Client: The target is a broad-specificity NMP kinase from Actinomycetes.

Target sequence: MGVRNYLVEGVSTTGKTSVCRELQRRGEHAVNGDTELAYQGDPVTGEPTDVPAHEHHLWHVDRVEALVADRSRERTFLCGGSRNHGRFLGLFDEVFVLTIDEATLEERLAARPADEFGSAPDERELVRRLRRTQEDVPDGTRIDATRPLTEVVDDILRRTAG

Starting binder: HLESGREQLQFLLNMLKDFRNVVYFENLDPEILEYFREQAREIMEEIEEALDGVDEDDEAGAEKLRKKFKKKKRELLDEFFDALKAAQ

Folding the sequences together gives this model.
């Protein structure tokens, strides 16, 4: 895919979907991993499962490979997270990890519509734990996502120049 | 607010470890896959040696090495994806 391939990661509430949409608006090839790549699967075998669990949020490795191997675009951004990113992380030129502080997390959780993930008390606690521990997020270049969306995306694009 | 050059070198090392575990491109001959795993291992060894040789407070030195190895990884990936395309 991109001739250069980038992963945009971060805990829920850091703005991965918004970054994806803004990249698309600017004419970049950006793929929302949750809608285009994700499925529920066994994290050991990769086999699809109908047992719902956070641990089962995987990306289709063959789809990731096809996107990164398609050299018809100068850059591709895959936006989102998966529990199996170790299967394909090495194929990216850089991994960007959107980060927010606790205060921004609380503001964004408080503003969540009641029908979205993160609105229920147990979901809020999960998101708080995931931000604190970063346990679901790979190592990568941290991007301060407390800033306005345009500045966040400007920063990402600046780092891809070259 | 930027990651240090040493942290960035460690990120590159970890990504090369993950690259060596990428075994599921069905279109490549296992011998070709092993060639690319070996190339990744060589870069990893250079990074490990560089990490041992750069002081924790030598940020400029670490940044120079980060740029060098980022370029080496990029060249590896370019060659790898060229091999994938040729296999189709």
């Amino acid at each position: 895919m991109g001739v250069r391939n980038y992963l945009v990661e971060g805990v829920s509430t850091t703005g991965k979907t918004s970054v994806c949409r803004e990249l698309q608006r600017r004419g970049e090839h950006a793929v929302n991993g949750d809608t285009e790549l994700a499925y529920q699967g066994d994290p050991v075998t990769g086999e699809p499962t109908d047992v719902p669990a956070h641990e089962h949020h995987l990306w289709h490795v063959d789809r990731v490979e096809a996107l990164v191997a398609d050299r018809s675009r100068e850059r591709t951004f895959l936006c989102g997270g998966s529990r199996n990113h170790g299967r394909f992380l090495g194929l990216f030129d850089e991994v960007f990890v959107l980060t927010i502080d606790e205060a921004t997390l609380e503001e964004r959780l408080a503003a969540r519509p009641a029908d979205e993930f993160g609105s229920a008390p147990d979901e809020r606690e999960l998101v708080r734990r995931l931000r604190r521990t970063q346990e679901d997020v790979p190592d990568g270049t941290r991007i301060d996502a407390t800033r306005p969306l345009t500045e966040v995306v400007d920063d990402i694009l600046r780092r891809t120049a070259g | 607010h930027l990651e240090s050059g040493r942290e960035q070198l460690q990120f590159l090392l970890n990504m090369l470890k993950d690259f060596r575990n990428v075994v599921y491109f069905e279109n490549l001959d296992p011998e070709i896959l092993e060639y690319f795993r070996e190339q990744a291992r060589e870069i990893m060894e250079e990074i490990e040696e560089a990490l041992d040789g750069v002081d924790e407070d030598d940020e400029a030195g670490a940044e120079k090495l980060r740029k060098k190895f980022k370029k080496k990884k990029r060249e590896l990936l370019d060659e790898f994806f060229d091999a994938l395309k040729a296999a189709q």

Consultant: Every structure and binding outcome here is computed, not measured.

Client: With N14Y+M15L, does the binder hold the target more firmly?

Consultant: No, less firmly, the predictions say. On the binder's first helix, Asn14 hydrogen-bonds to target Asp139 and Met15 lies against target Phe92. Both replacements settle on target Leu89 instead, and giving up the original contacts may be the cost. The starting design remains the running best.

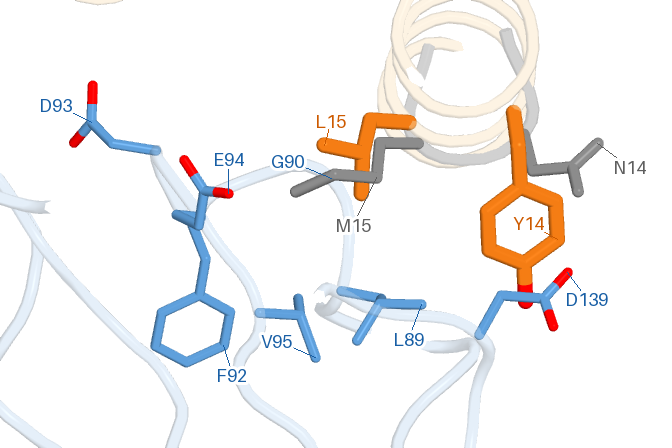
N14Y+M15L near target Leu89, Phe92 and Asp139, with old side chains gray, new ones orange and target residues blue. These views use one predicted model apiece and draw its polar contacts as dashes; the description keeps to bonds found in a majority of the models.

Client: How does L2E+F11L affect the bound state?

Consultant: It is predicted to be stabilised, and this becomes the running best. In the binder's opening loop, Leu2 has no lasting contact, whereas Glu2 forms a salt bridge with target Arg159. Leu11 keeps the phenylalanine's packing against target Asp139 and Gly140. Either substitution could be responsible.

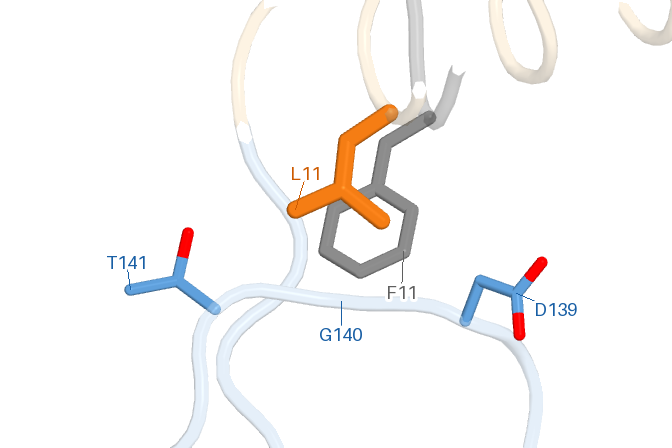
F11L beside target Asp139, Gly140 and Thr141.

Client: Does D18N+K73R bind more tightly or more loosely than the running best?

Consultant: More tightly in the model, so both substitutions carry forward. Binder Asp18 only rests on target Leu89, while Asn18 hydrogen-bonds to the backbone of target Gly86, Leu89 and Gly90. On the binder's third helix, Arg73 keeps the lysine's bonds to the target backbone at Phe92 and Asp93 and adds Gly90. Both offer extra hydrogen-bond donors, which plausibly suits exposed backbone carbonyls.

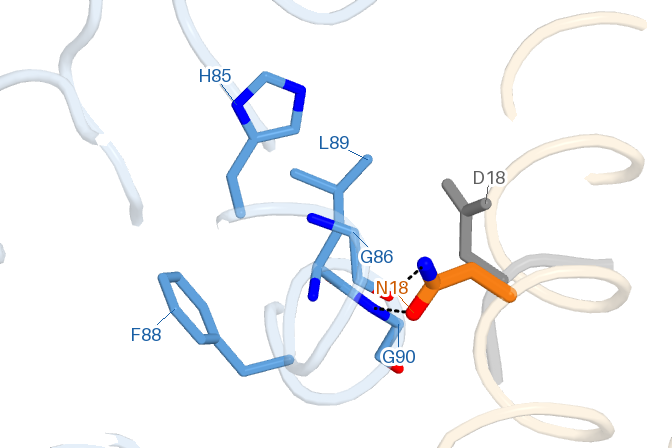
D18N beside target Gly86, Leu89 and Gly90.

Client: If I introduce L11Q+M15Y, what happens to binding?

Consultant: Predicted binding decreases, so neither is kept. Binder Gln11 gains a backbone hydrogen bond to target Gly140, but Tyr15 retains only Leu89 and Val95 of the methionine's target partners, losing Phe92. A rigid ring may fit there less well than a flexible chain.

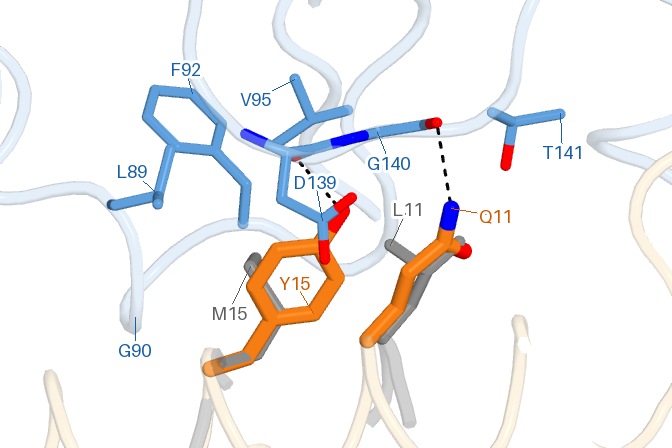
L11Q+M15Y near target Leu89, Phe92, Val95 and Gly140.

Client: Explain what L77E+F81W does to binding.

Consultant: It severely impairs predicted binding, and the model cannot place the binder reliably. In the running best, binder Leu77 touches target Asp93, and Phe81 nestles among target Val68, Ala69, Arg71 and Leu91. Glutamate might repel Asp93 and tryptophan might crowd that patch, but this is inference.

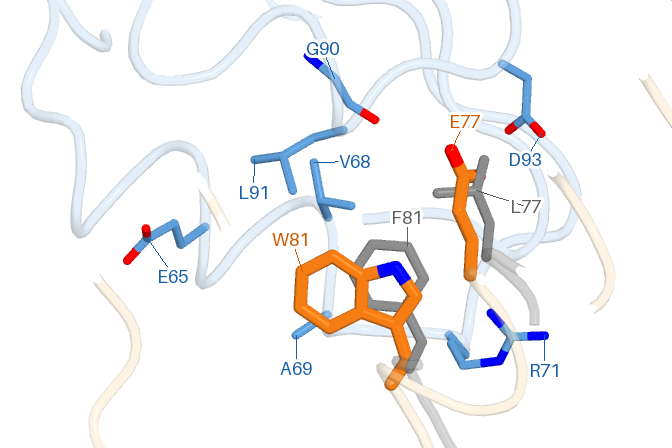
L77E+F81W near target Val68, Ala69, Arg71, Leu91 and Asp93.

Client: Does E3P+N18D give a firmer hold?

Consultant: No, a far weaker one is predicted. Binder Glu3 makes a salt bridge and a backbone hydrogen bond with target Arg142, and proline makes neither. Binder Asp18 also loses the asparagine's backbone bonds, probably because a carboxylate cannot donate to carbonyls.

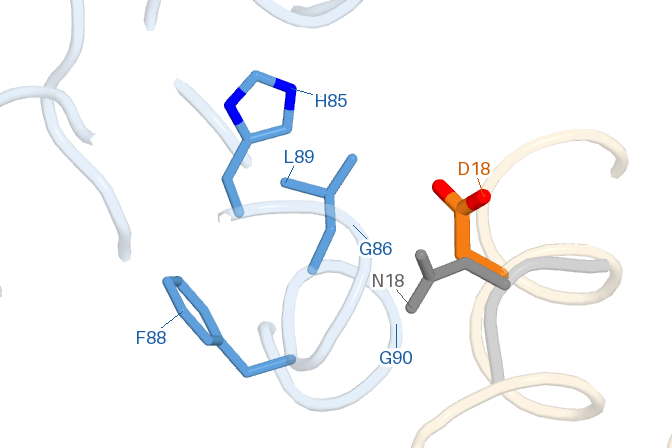
N18D beside target Gly86, Leu89 and Gly90.

Client: What is the impact of R73Q+F81V on the bound state?

Consultant: It is essentially unaltered in the prediction, so the running best stands. Binder Gln73 loses the arginine's backbone bonds, and the smaller Val81 reaches only target Ala69 and Arg71. Binder Val22 gains packing on target Phe88, Gly90 and Leu91, which may compensate, though the contacts don't fully explain the tie.

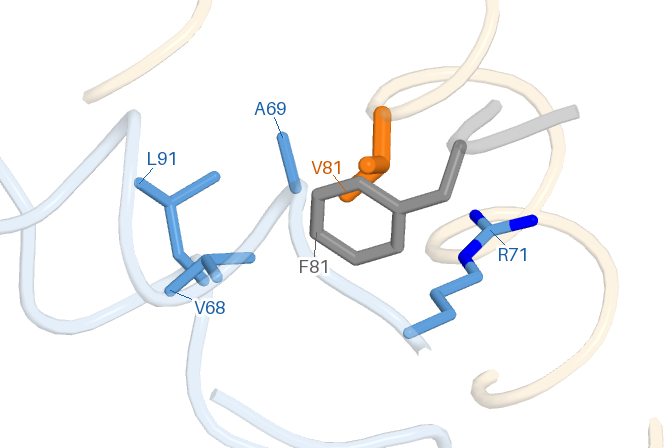
F81V near target Val68, Ala69, Arg71 and Leu91.

Client: Is V22S+F81Y tighter or looser than the running best?

Consultant: Neither; it is expected to bind about as well, and is not kept. Binder Ser22, in a loop, stays against target Arg87 and adds a backbone bond to Gly86. Binder Tyr81 swaps packing on target Leu91 for a bond to its backbone. The price of shedding water may offset these new bonds.

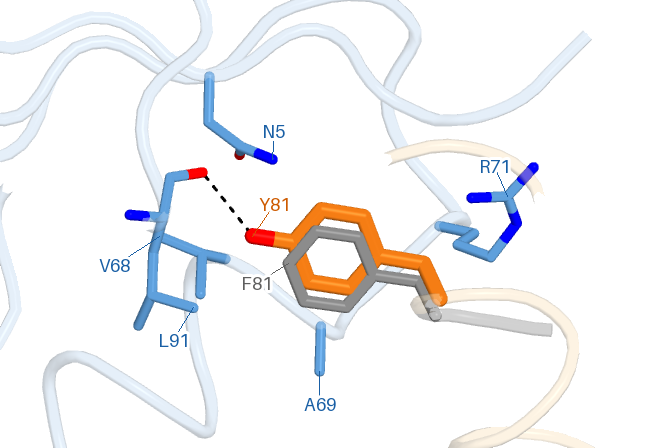
F81Y near target Val68, Ala69, Arg71 and Leu91.

Client: Suppose I introduce E2L+V22R. What happens?

Consultant: Predicted binding stays put, as does the running best. Binder position 2 loses its salt bridge, by now with target Arg158, and Arg22 brings positive charge close to target Arg87. Both look unfavorable, yet seem tolerated, perhaps helped by a new hydrogen bond from binder Gln8 to target Thr141.

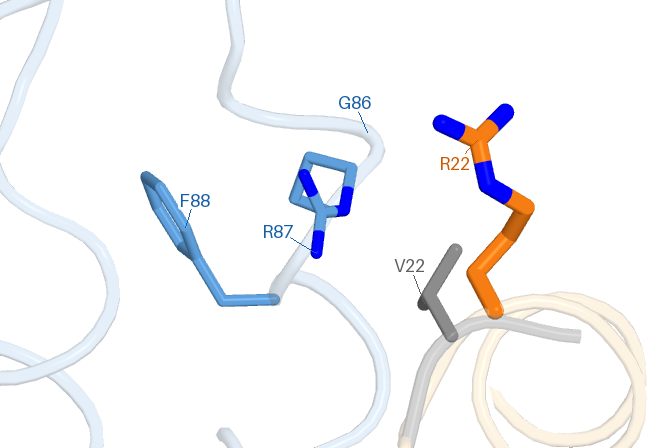
V22R beside target Gly86, Arg87 and Phe88.

Client: What does E2L+N18D do to binding?

Consultant: It impairs binding in the model. The salt bridge to target Arg158 goes, as do binder Asn18's bonds to the target backbone. Since E2L is tolerated in the previous step, suspicion falls on Asp18, although it never appears as a lone substitution.

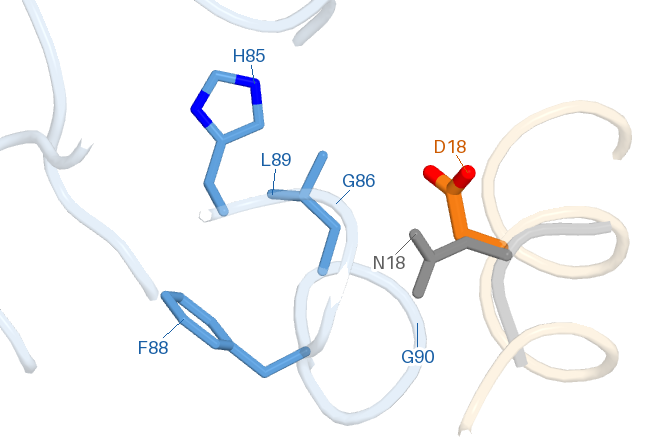
N18D near target His85, Gly86, Leu89 and Gly90.

Client: Does the binder grip more firmly with E3P+F25E?

Consultant: No, less firmly, by prediction. Binder Pro3 again forfeits target Arg142. Binder Phe25 covers target Glu65, Ala69 and Leu91, while Glu25 forms a salt bridge with target Arg87 instead. That bridge apparently cannot repay the combined losses.

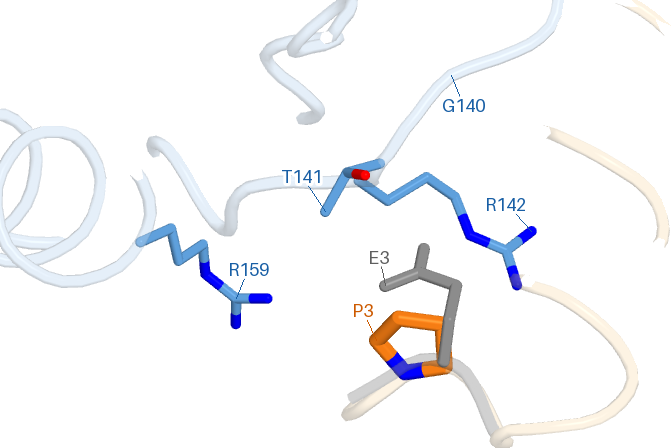
E3P near target Thr141, Arg142 and Arg159.

Client: How does the bound state respond to R74L+D78E?

Consultant: It is computed to be destabilised. Binder Leu74 escapes the arginine's like-charge encounter with target Arg4, but loses its backbone bond to target Gly162. Binder Asp78 forms salt bridges with target Arg4 and Arg71, whereas the longer Glu78 merely grazes Arg71. Reach may matter as well as charge.

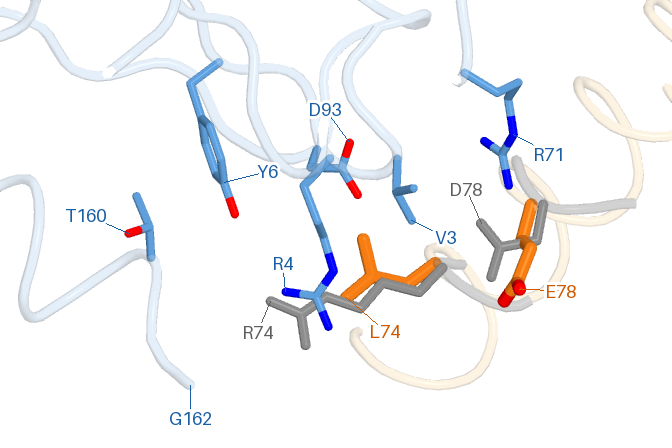
R74L+D78E near target Arg4, Arg71, Asp93 and Gly162.

Client: Does L11I+Y24K bind more tightly or more loosely?

Consultant: Neither; predicted binding is similar, and the running best stays. Binder Ile11 keeps target Gly140 but loses Asp139. Binder Tyr24 only brushes target Glu65 and Lys24 finds no regular partner, so little seems at stake there.

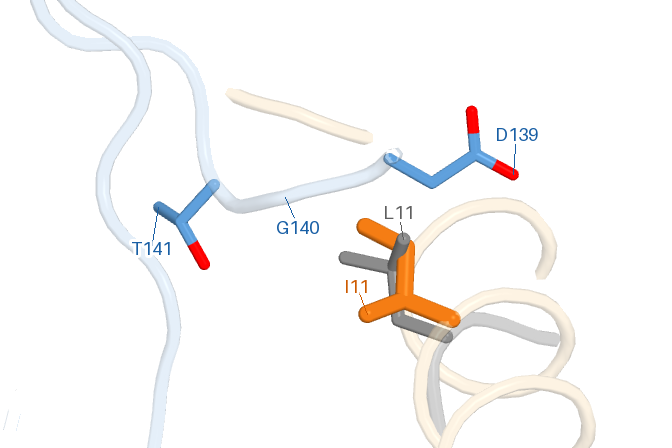
L11I beside target Asp139, Gly140 and Thr141.

Client: What happens if I introduce R73L+R74M?

Consultant: Predicted binding decreases sharply, with no dependable bound arrangement. Neither hydrophobic side chain can replace the binder arginines' hydrogen bonds to target Gly90, Phe92, Asp93 and Gly162. Losing both sets together may be too much.

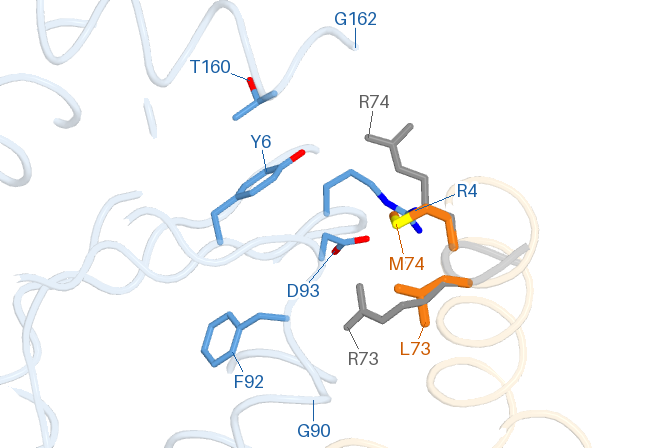
R73L+R74M overlaid on the running best's pose, near target Arg4, Gly90, Phe92, Asp93 and Gly162.

Client: Explain the effect of L11E+R73K.

Consultant: It greatly impairs modelled binding. Binder Lys73 bonds only to target Phe92. Binder Glu11 loses contact with target Asp139, possibly through repulsion, and the binder's salt bridges to target Arg142 and Arg158 vanish. Lysine serves at 73 in earlier designs, which casts suspicion on Glu11.

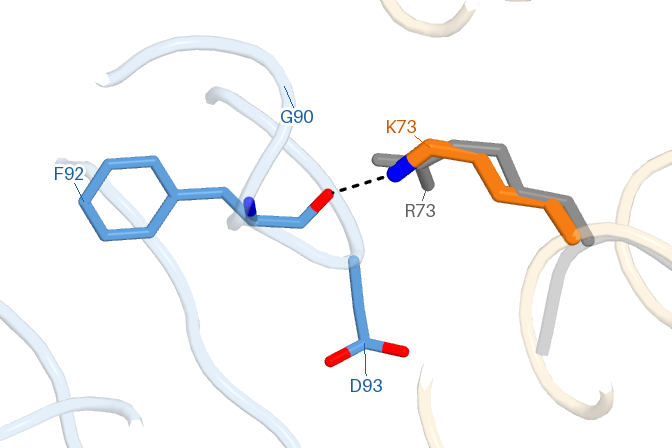
R73K beside target Gly90, Phe92 and Asp93.

Client: Does M15Q+F80L make the hold firmer?

Consultant: No, it is predicted to be much weaker. Binder Gln15 trades the methionine's packing on target Leu89, Phe92 and Val95 for backbone hydrogen bonds, likely a poor exchange on a hydrophobic patch. Binder residue 80 hardly reaches target Leu91 either way, though it could matter to the binder's fold.

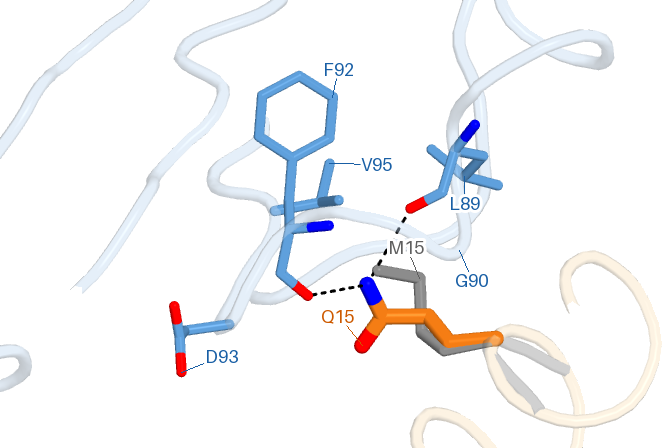
M15Q near target Leu89, Phe92 and Val95.

Client: What does F80Y+F81W do to the bound state?

Consultant: The model has it destabilised. Binder Tyr80 remains peripheral and Trp81 keeps the phenylalanine's partners, so their own contacts don't explain the drop. Elsewhere, binder Phe25 leaves target Glu65 and binder Glu26 approaches that like charge, suggesting an unfavorable shift.

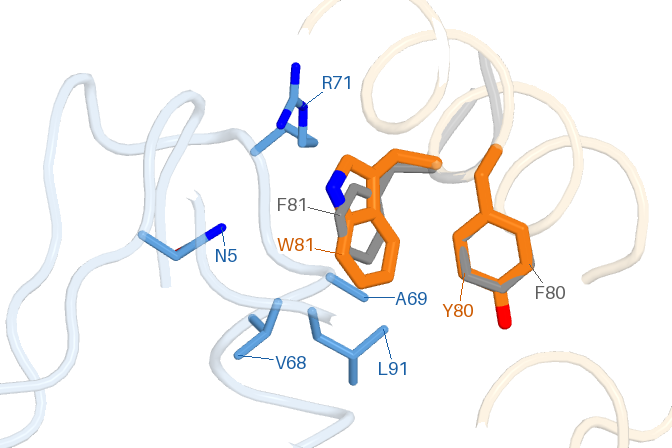
F80Y+F81W near target Val68, Ala69, Arg71 and Leu91.

Client: Is R73D+R74I tighter or looser than the running best?

Consultant: Looser, according to the prediction. Both binder positions lose their bonds to the target backbone. Binder Asp73 faces the like charge of target Asp93, Ile74 simply leans on target Arg4, and binder Lys70 loses its salt bridge to target Glu94. Together these probably account for the decline.

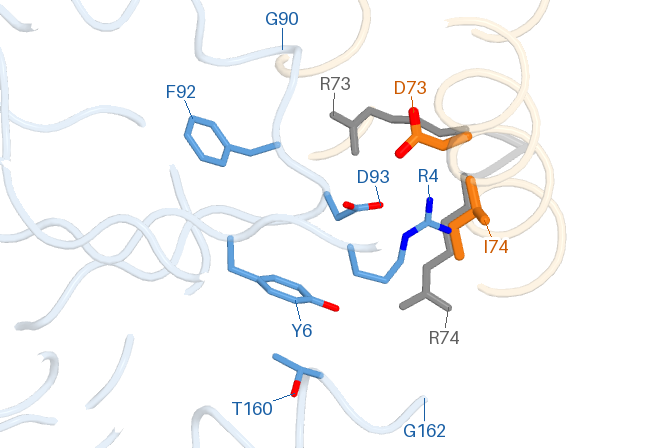
R73D+R74I near target Arg4, Phe92, Asp93 and Gly162.

Client: Which design is best overall?

Consultant: The one from the third step, carrying L2E+F11L+D18N+K73R. Its interface is modelled with confidence, and it is predicted to bind far better than the start.

Final binder: HEESGREQLQLLLNMLKNFRNVVYFENLDPEILEYFREQAREIMEEIEEALDGVDEDDEAGAEKLRKKFKKKRRELLDEFFDALKAAQ

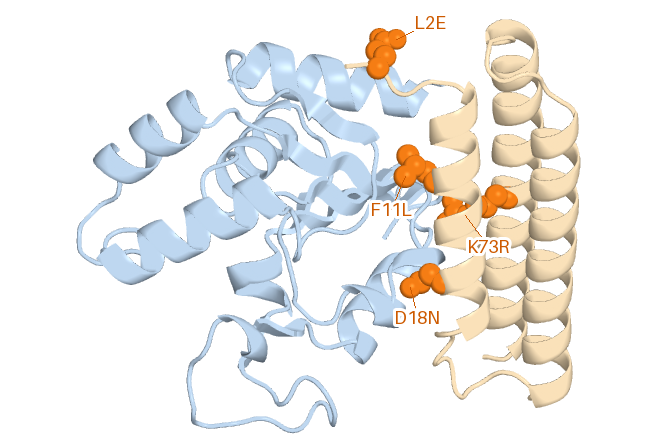
The final complex, with the target pale blue, the binder pale orange and side chains that differ from the start as orange spheres.

Client: What does this target want from a binder?

Consultant: Substitutions come in pairs, so individual credit is uncertain. The predictions favor hydrogen-bond donors facing the target backbone between Gly86 and Asp93, notably binder Asn18 and Arg73, although Gln73 is tolerated in one pairing. They favor hydrophobic packing from binder Leu11, Met15, Phe25, Leu77 and Phe81 along the target surface around Gly140, Phe92, Leu91 and Ala69.

They also favor keeping binder Glu3 against target Arg142, Asp78 against target Arg4 and Arg71, and Arg74 bonded to target Gly162. Binder positions 2, 22 and 24 appear more forgiving, and 81 accepts valine or tyrosine in the pairings seen.

On the binder, the predictions argue against acids at 11, 18, 73 and 77, proline at 3, replacing Met15, tryptophan at 81, and removing both arginines at 73 and 74.